# Side-chain substitutions at an antibody interface with a bacterial antitoxin

The surface covered by this antibody Fv ran along the N-terminal strand of a bacterial addiction module antitoxin. The heavy chain (HC) lay against that strand and a neighbouring loop and strand, while the light chain (LC) reached onto a largely hydrophobic patch on the adjoining helices. All structures and outcomes described here were predicted by computation, and none was measured in an assay.

Target sequence: MYTLLAKPAVEKDLYSINPKDLPALNEKIKSLMTQPRQSHTEKLRGTDGYRLRVGKYRILYEIDDKSKTVTVCKVLHRKEAYR

Starting design: VH: QVQLQESGPGLVAPSQSLSITCTVSGFSLTDYHVNWVRQPPGKGLEWLGMILSTGSTSYNSALKSRLSISKDNSKSQVFLKMNSLHTDDTARYYCARLVASIMDYWGQGTTVTVSS VL: DIVLTQSPASLSASVGETVTITCRASGNSLYIVAWYQQKQGKSPQLLVYYIDELADGVPSRFSGSGSGTQYSLKINSLQPDDFGSYYCQHQTERATFGGGTKLEIK

Predicted structure:
Amino acid sequence: MYTLLAKPAVEKDLYSINPKDLPALNEKIKSLMTQPRQSHTEKLRGTDGYRLRVGKYRILYEIDDKSKTVTVCKVLHRKEAYR
Amino acid sequence: QVQLQESGPGLVAPSQSLSITCTVSGFSLTDYHVNWVRQPPGKGLEWLGMILSTGSTSYNSALKSRLSISKDNSKSQVFLKMNSLHTDDTARYYCARLVASIMDYWGQGTTVTVSS
Amino acid sequence: DIVLTQSPASLSASVGETVTITCRASGNSLYIVAWYQQKQGKSPQLLVYYIDELADGVPSRFSGSGSGTQYSLKINSLQPDDFGSYYCQHQTERATFGGGTKLEIK
């Protein structure tokens, strides 16, 4: 089982999220502790980074198999215009 | 059998540095993380910092400028150093094993008194 | 920085009573809340993890609950061995403890 960490920036990301969507996000993020690599996971090229799709959200996270840690780095809403 | 045991100086003068050693057995420091936690007399628990199995560290933001955590994997030892001691650094200091986001094993703690 | 506010800070109760201790987080986060019990003169011990999972050997009269920013520990039918201090805790890149609740015999 992996230790779940979250960078401080994730707190701000979640502050703006519709509370109705938080339960599904929380469940999916907690599942990373037992299955850090899932069928909906995309490995980001050239990094230790991964992207997990949860409805209209994207969860950016890193896996360190040596230390057995999963670190959530960012939670993005699909409609955000930072492209 | 998993064990953690803290060893520290007992009494230290203000403005000096504190060094505490956490000696572990029954598990490898290359596989598990370690938290440091303190408790002033009659008060609550305060997280000080952690060291990951990889050697990466994280600290309580209020104490970060005075804290250093390191380890020696081959000796099964984790070290806590705190500089510029104040009398309110008097506390019982614990190390605890961190796995799966929980602290499942704790040391017995060691009391450090900061006094003239 | 997330702050965990426990209430009450202290509590007197009789054997057989039911008590509830609360832990409120200062903002939305992905909390994996744990509860630790500390008996006087002893090290803290894991009591509840992942919000509502009982640690091995913990009686079913203990229960954890909560979501979002509100979490609770409930102790049904208090026993003499339950008196002591209780701390909520969460783990992110930095860990945070609640201020603690001291549970005393009335």

Residues are numbered sequentially along each chain, without an antibody numbering scheme, and those lacking an HC or LC prefix belong to the target. Each mutant was made from, and compared with, the working design, the best found up to that point.

## The N-terminal strand and its flanks

The first mutant combined HC Ser101Gly + LC Thr92Asn. The serine had hydrogen-bonded to the backbone of Leu4, and the threonine had grazed Leu5 and Ala6. The pair was predicted to be deleterious. No reliable binding pose emerged; glycine may have loosened CDR-H3, but either substitution could have been responsible.

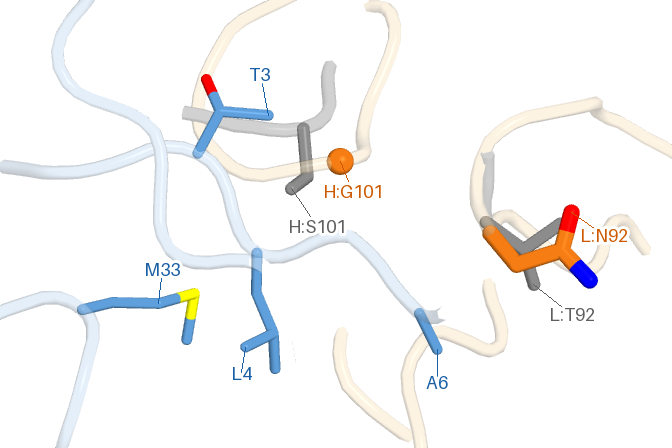
HC Ser101Gly + LC Thr92Asn near Thr3, Leu4, Ala6 and Met33, with old side chains in gray, new ones in orange and target residues in blue. The close-ups each come from a single predicted structure, whose polar contacts are dashed; the description keeps to bonds found in a majority of the models.

HC Val99Gln + LC Leu30Asp replaced a valine that brushed Thr3 and a leucine that rested against Asn26 and Ile29. This mutant ranked lower and could not be placed with confidence. A carboxylate would be costly to bury against a hydrophobic patch, although the longer glutamine may also have interfered.

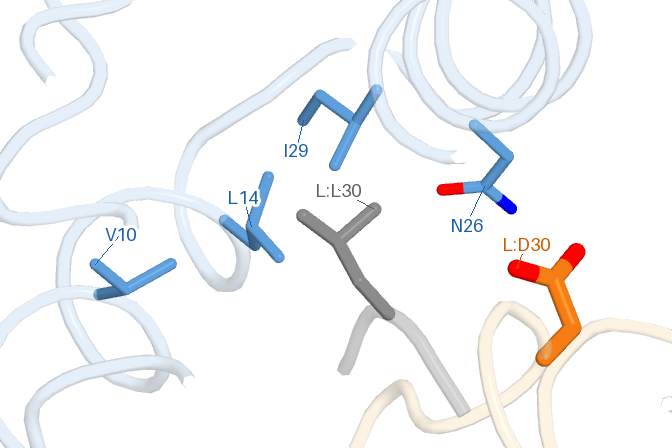
LC Leu30Asp near Val10, Leu14, Asn26 and Ile29, with the mutant laid onto the earlier design's pose.

HC Ser53Phe altered a CDR-H2 residue in light contact with Ser67. The result was a poorer predicted binder with an uncertain pose, suggesting that an aromatic ring was too bulky beside this polar loop.

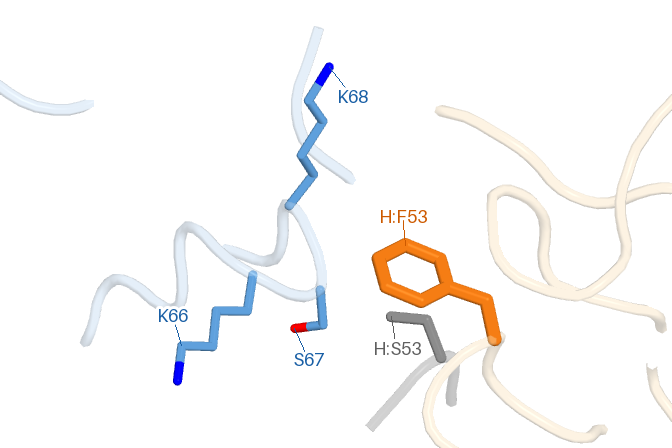
HC Ser53Phe beside Lys66, Ser67 and Lys68.

In LC Asn28Ala + LC Tyr50Phe, the original asparagine had lain against Leu14 and Leu22, and the tyrosine against Met1 and Met33. The combination was predicted to be neutral and was not kept. The alanine retained Leu14, the phenylalanine met Lys30 and Met33, and LC Glu53 gained a salt bridge to Lys30. Neither the amide nor the hydroxyl seemed essential, though gains may have offset losses.

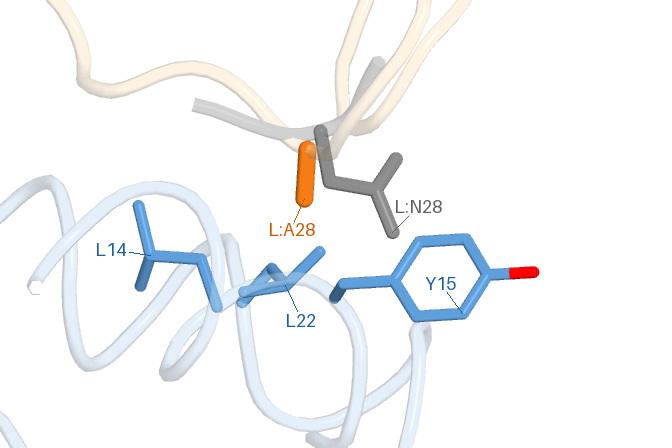
LC Asn28Ala near Leu14, Tyr15 and Leu22.

HC Val99Ser put a smaller, polar side chain at the CDR-H3 position that skimmed Thr3. It was expected to enhance affinity greatly and became the working design. The serine itself still made only marginal contact, but HC Leu98 now packed against Thr3 and HC Asp31 formed a salt bridge with Lys66. HC His33 traded its Ser67 contacts and its packing against Thr69 for a hydrogen bond to Thr69. Removing the branched valine probably let the HC loops settle differently.

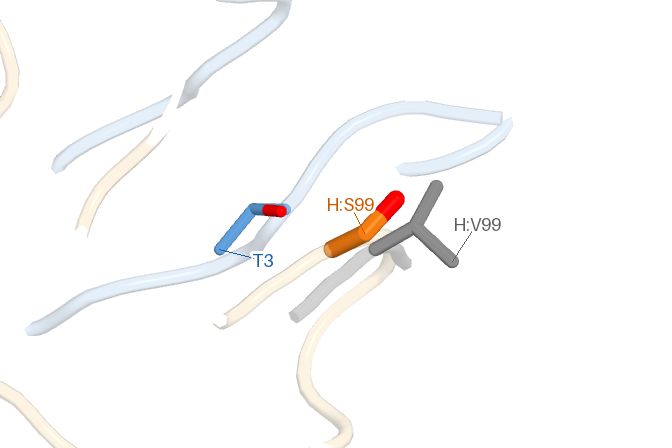
HC Val99Ser next to Thr3.

HC Ser101Phe + LC Tyr31Leu came next. The serine had hydrogen-bonded to Thr3 through its own backbone and also to the backbone of Leu4, whereas the tyrosine had no stable contact. By the model, this mutant was far less likely to bind, and its pose was unresolved. A ring so close to the target strand could have crowded it, though the leucine was not tested separately.

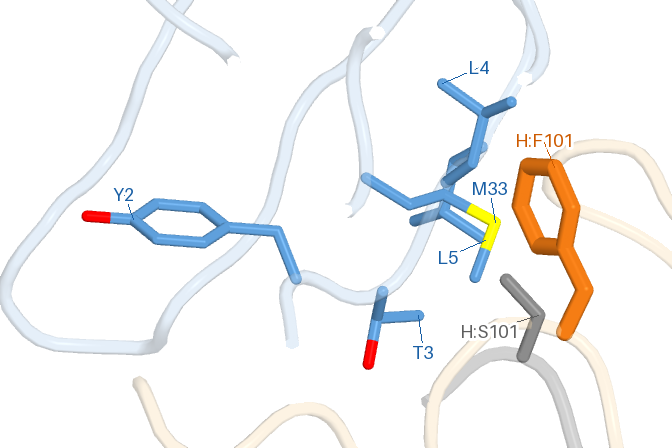
HC Ser101Phe near Tyr2, Thr3, Leu4, Leu5 and Met33.

## The loop around Lys66 and the adjoining contacts

HC Asp31Tyr + LC Thr92Tyr replaced the salt-bridge partner of Lys66 and a threonine now packed against Ala6. The ranking hardly moved, and the working design was retained. The tyrosines lay against Lys66 and Ala6, respectively. Both sites apparently had room for a ring, and packing along the lysine may have substituted for the charge pair.

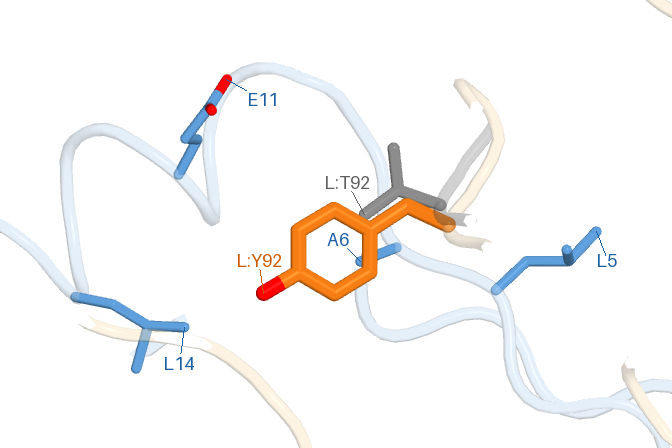
LC Thr92Tyr near Leu5, Ala6, Glu11 and Leu14.

HC Ser53Thr added a methyl group to a residue lightly touching Asp64 and Ser67. It was expected to reduce affinity. The threonine pressed against Ser67, and the salt bridge from HC Asp31 to Lys66 disappeared. Together with the phenylalanine result, this suggested that even modest extra bulk disturbed the fit against the loop.

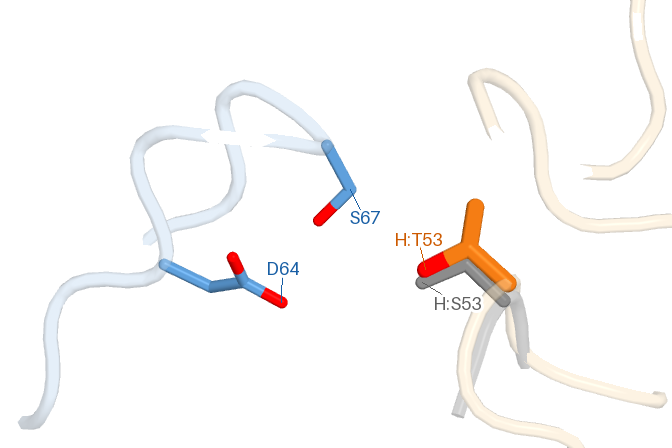
HC Ser53Thr beside Asp64 and Ser67.

HC Leu98Glu + LC Ser29Thr changed the leucine lying against Thr3 and a serine at the fringe of Leu14 and Asn26. The mutant ranked far lower, with no dependable pose. Placing a charge where a hydrocarbon had covered the strand was the likelier cause, but it was not isolated.

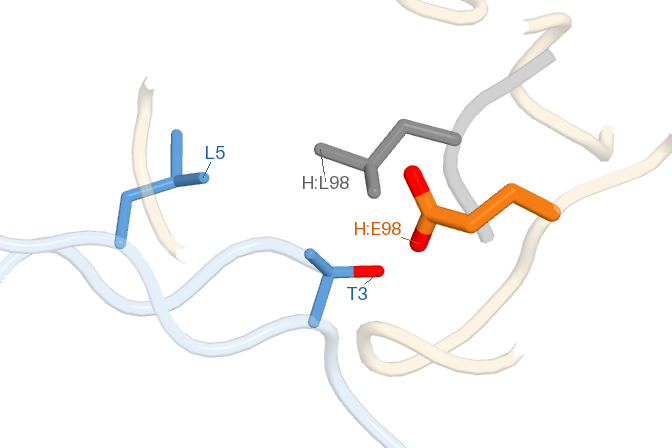
HC Leu98Glu near Thr3 and Leu5.

## CDR-L1 on the helices, and positions around the rim

LC Leu30Pro + LC Tyr31Arg altered a leucine nestled among Ala6, Val10, Leu14, Ile29 and Val72, along with its non-contacting neighbour. This was a poorer predicted binder. Proline reached only Leu14 and Ile29, and arginine merely brushed Asn26. The shorter, constrained proline probably left the hydrophobic pocket underfilled, although the arginine may have contributed.

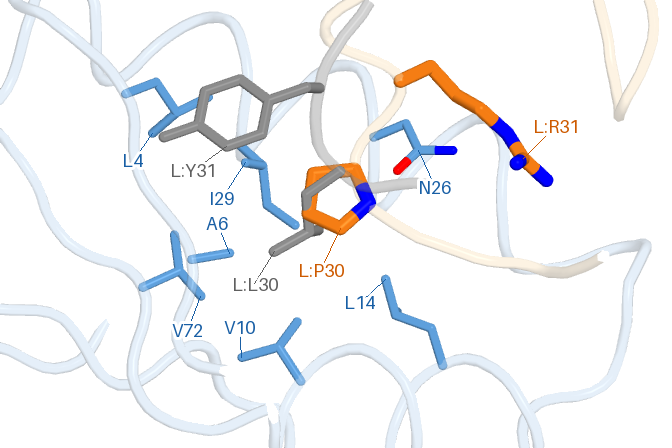
LC Leu30Pro + LC Tyr31Arg near Ala6, Val10, Leu14, Asn26, Ile29 and Val72.

HC Val34Phe enlarged a residue with no persistent target contact. It was predicted to be strongly deleterious. The phenylalanine also stayed off the target, but HC His33 exchanged its Thr69 hydrogen bond for packing against Thr3, Ser67 and Thr69. The contacts from HC Asp31 to Lys66 and HC Leu98 to Thr3 were lost. This position usually faces the antibody core, so the ring probably displaced the loops from within.

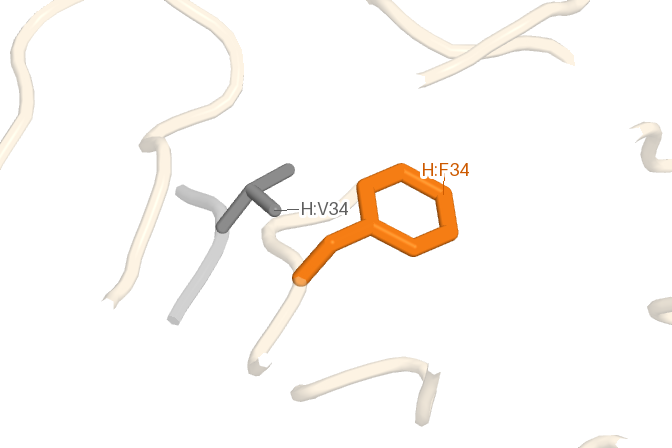
HC Val34Phe, with no target residue close enough to be drawn.

In HC Ser58Asn + LC Ser29Leu + LC Tyr31Val, only LC Ser29 had touched the target, grazing Leu14 and Asn26. Predicted binding was essentially unchanged, and the mutant was set aside. Both new LC residues hydrogen-bonded to Asn26 through their backbones, and the valine packed against Asn26 and Lys30, while the asparagine remained out of contact. LC Leu30 lost Ile29, perhaps cancelling these gains.

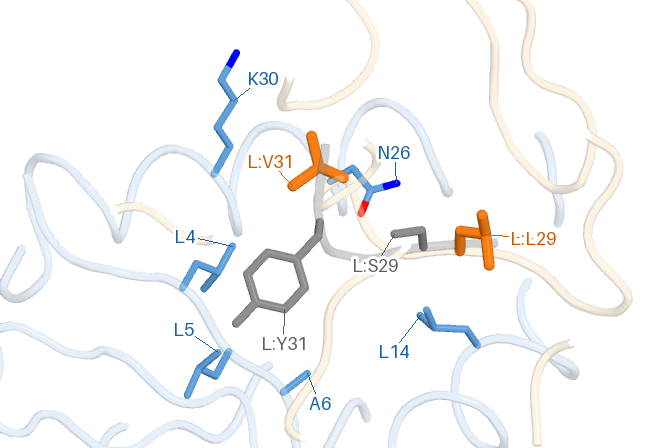
LC Ser29Leu + LC Tyr31Val near Leu14, Asn26 and Lys30.

LC Ser29Leu + LC Tyr31Val + LC Glu53Asp joined the same CDR-L1 pair to a substitution at a glutamate with no lasting contact in the working design. This mutant was a better predicted binder, and all three substitutions were carried forward. The aspartate formed a salt bridge with Lys30, the valine engaged Asn26 and Lys30 as before, and the leucine made only slight contact. LC Ile32 gained Leu5 and LC Thr92 gained Glu11, while HC Leu98 lost Thr3, LC Leu30 lost Ile29 and LC Tyr50 lost Met1. Comparison with the preceding mutant pointed to the aspartate, perhaps pairing with a lysine steadied by the valine, though the absence of HC Ser58Asn could also have mattered.

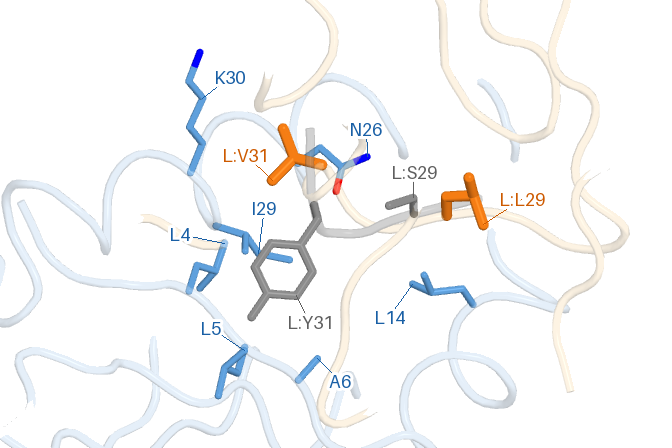
LC Ser29Leu + LC Tyr31Val near Leu14, Asn26, Ile29 and Lys30.

## CDR-L3 beside Ala6 and Glu11

LC Gln91Tyr + LC Thr92Tyr replaced a glutamine skirting Leu5 and the threonine set against Ala6 and Glu11. The pair was expected to reduce affinity sharply. The tyrosines kept those contacts, but HC His33 lost its Thr69 hydrogen bond, LC Leu30 lost Val10 and LC Ile32 lost Leu5. LC Asp1 came near the like-charged Glu11, and new HC packing against Met1 and Thr3 did not compensate. Since LC Thr92Tyr had been tolerated in an earlier background, the ring at LC position 91, or the two rings together, probably shifted the interface.

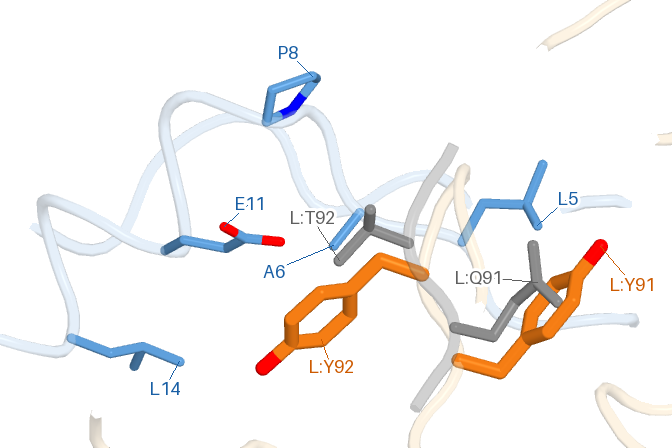
LC Gln91Tyr + LC Thr92Tyr near Leu5, Ala6, Pro8, Glu11 and Leu14.

The same residues, lying by Leu5, Ala6 and Glu11, were changed in LC Gln91Gly + LC Thr92Lys. This mutant ranked much lower and yielded no trustworthy pose. Although lysine might have paired with Glu11, the glutamine may have been needed to support the shape of CDR-L3; the two effects could not be separated.

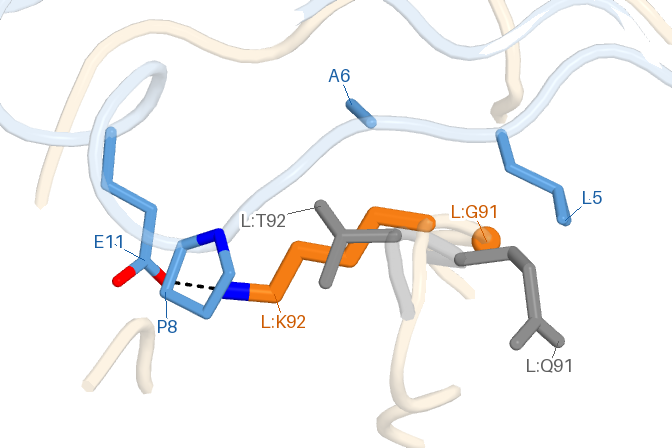
LC Gln91Gly + LC Thr92Lys near Leu5, Ala6, Pro8 and Glu11.

## The HC loops and the contact at Lys30

HC Thr30Ser removed a methyl group from a residue at the edge of Lys66 and Ser67. It was predicted to be neutral and was not adopted. The serine still grazed Lys66, consistent with a peripheral site where the methyl contributed little.

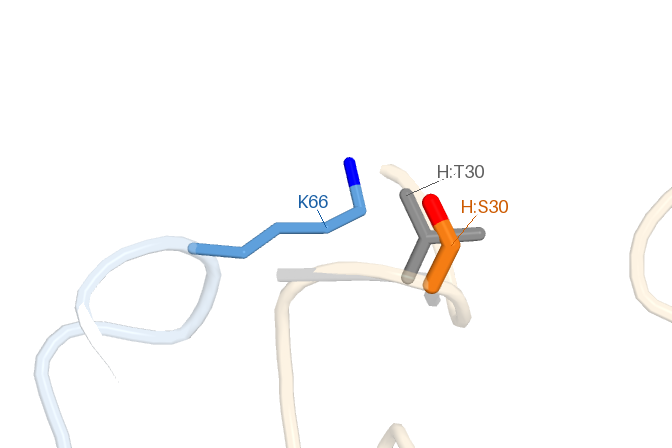
HC Thr30Ser beside Lys66.

HC Leu52Phe + HC Ser101Ala changed a leucine now only brushing Leu5 and the serine hydrogen-bonded to the Leu4 backbone. The mutant was more likely to bind, by the model, and became the working design. Phenylalanine packed against Leu5, alanine made no stable contact, and HC Ala100 gained packing against Met1. Better coverage of Leu5 plausibly helped, though neither substitution was tested alone. The serine's hydrogen bond was dispensable in this setting.

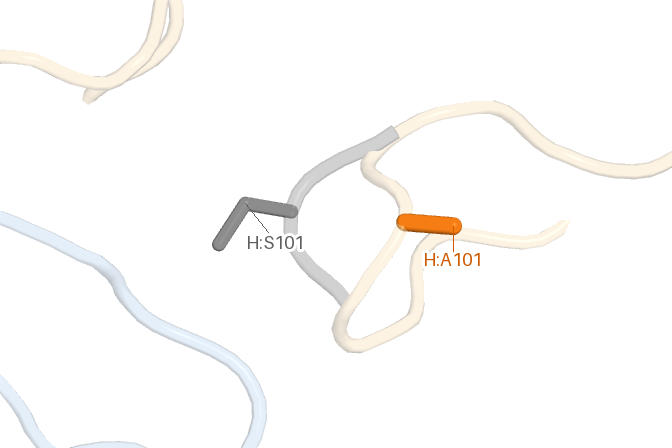
HC Ser101Ala, with the old binder laid onto the new pose and no target residue close enough to be drawn.

HC Thr30Ile + LC Val31Thr altered the threonine bordering Lys66 and Ser67 and the valine that engaged Asn26 and Lys30. The result was a far poorer predicted binder. Isoleucine made no steady contact, while the new threonine kept its backbone hydrogen bond and packing with Asn26 but lost Lys30. A hydroxyl may suit the lysine's hydrocarbon stem less well than a methyl, but these small contact changes did not fully explain so large a drop.

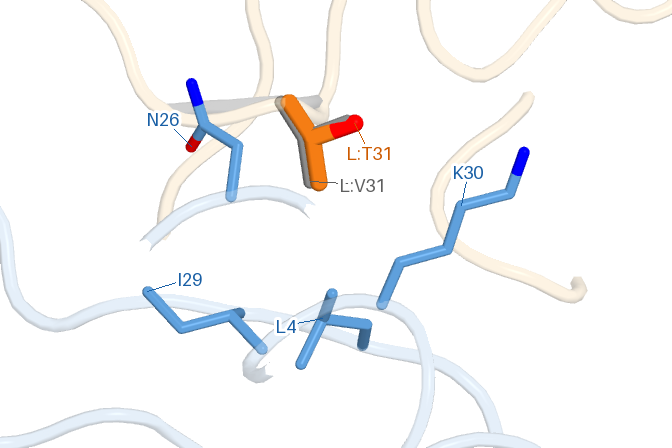
LC Val31Thr near Leu4, Asn26, Ile29 and Lys30.

## What the target surface favored

The best design overall carried HC Leu52Phe + HC Val99Ser + HC Ser101Ala + LC Ser29Leu + LC Tyr31Val + LC Glu53Asp. It ranked far higher than the starting design, and its interface was predicted with confidence.

Final design: VH: QVQLQESGPGLVAPSQSLSITCTVSGFSLTDYHVNWVRQPPGKGLEWLGMIFSTGSTSYNSALKSRLSISKDNSKSQVFLKMNSLHTDDTARYYCARLSAAIMDYWGQGTTVTVSS VL: DIVLTQSPASLSASVGETVTITCRASGNLLVIVAWYQQKQGKSPQLLVYYIDDLADGVPSRFSGSGSGTQYSLKINSLQPDDFGSYYCQHQTERATFGGGTKLEIK

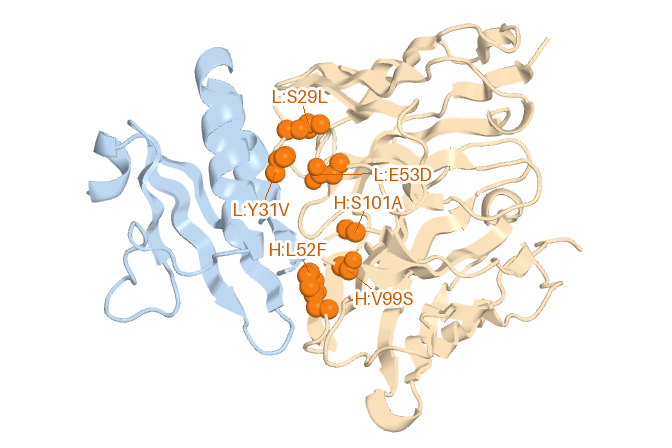
The whole final complex, with the target in pale blue, the binder in pale orange and side chains that differ from the start as orange spheres.

Along the N-terminal strand, the predictions favored small side chains at HC positions 99 to 101, with serine at 99 the only substitution shown to help on its own. Backbone hydrogen bonds from HC Ala100 to Thr3 and LC Glu93 to Ala6 held the strand, while HC Phe52 and LC Ile32 covered Leu5 with nonpolar surface.

On the helices, they favored a full-length hydrophobic side chain at LC Leu30, against Val10 and Leu14, and a ring at LC position 50, against Met33. Lys30 was best met by nonpolar LC Val31 together with acidic LC Asp53. Polar contacts lined the rim, where LC Glu93 paired with Lys7, HC Asp31 with Lys66 and HC His33 with Thr69.

The predictions disfavored extra bulk at HC Ser53 and HC Val34. With less certainty, because the substitutions came in pairs, they also argued against acidic residues at HC Leu98 and LC Leu30, proline at LC Leu30, glycine or a ring at HC position 101, threonine at LC position 31 and replacement of LC Gln91.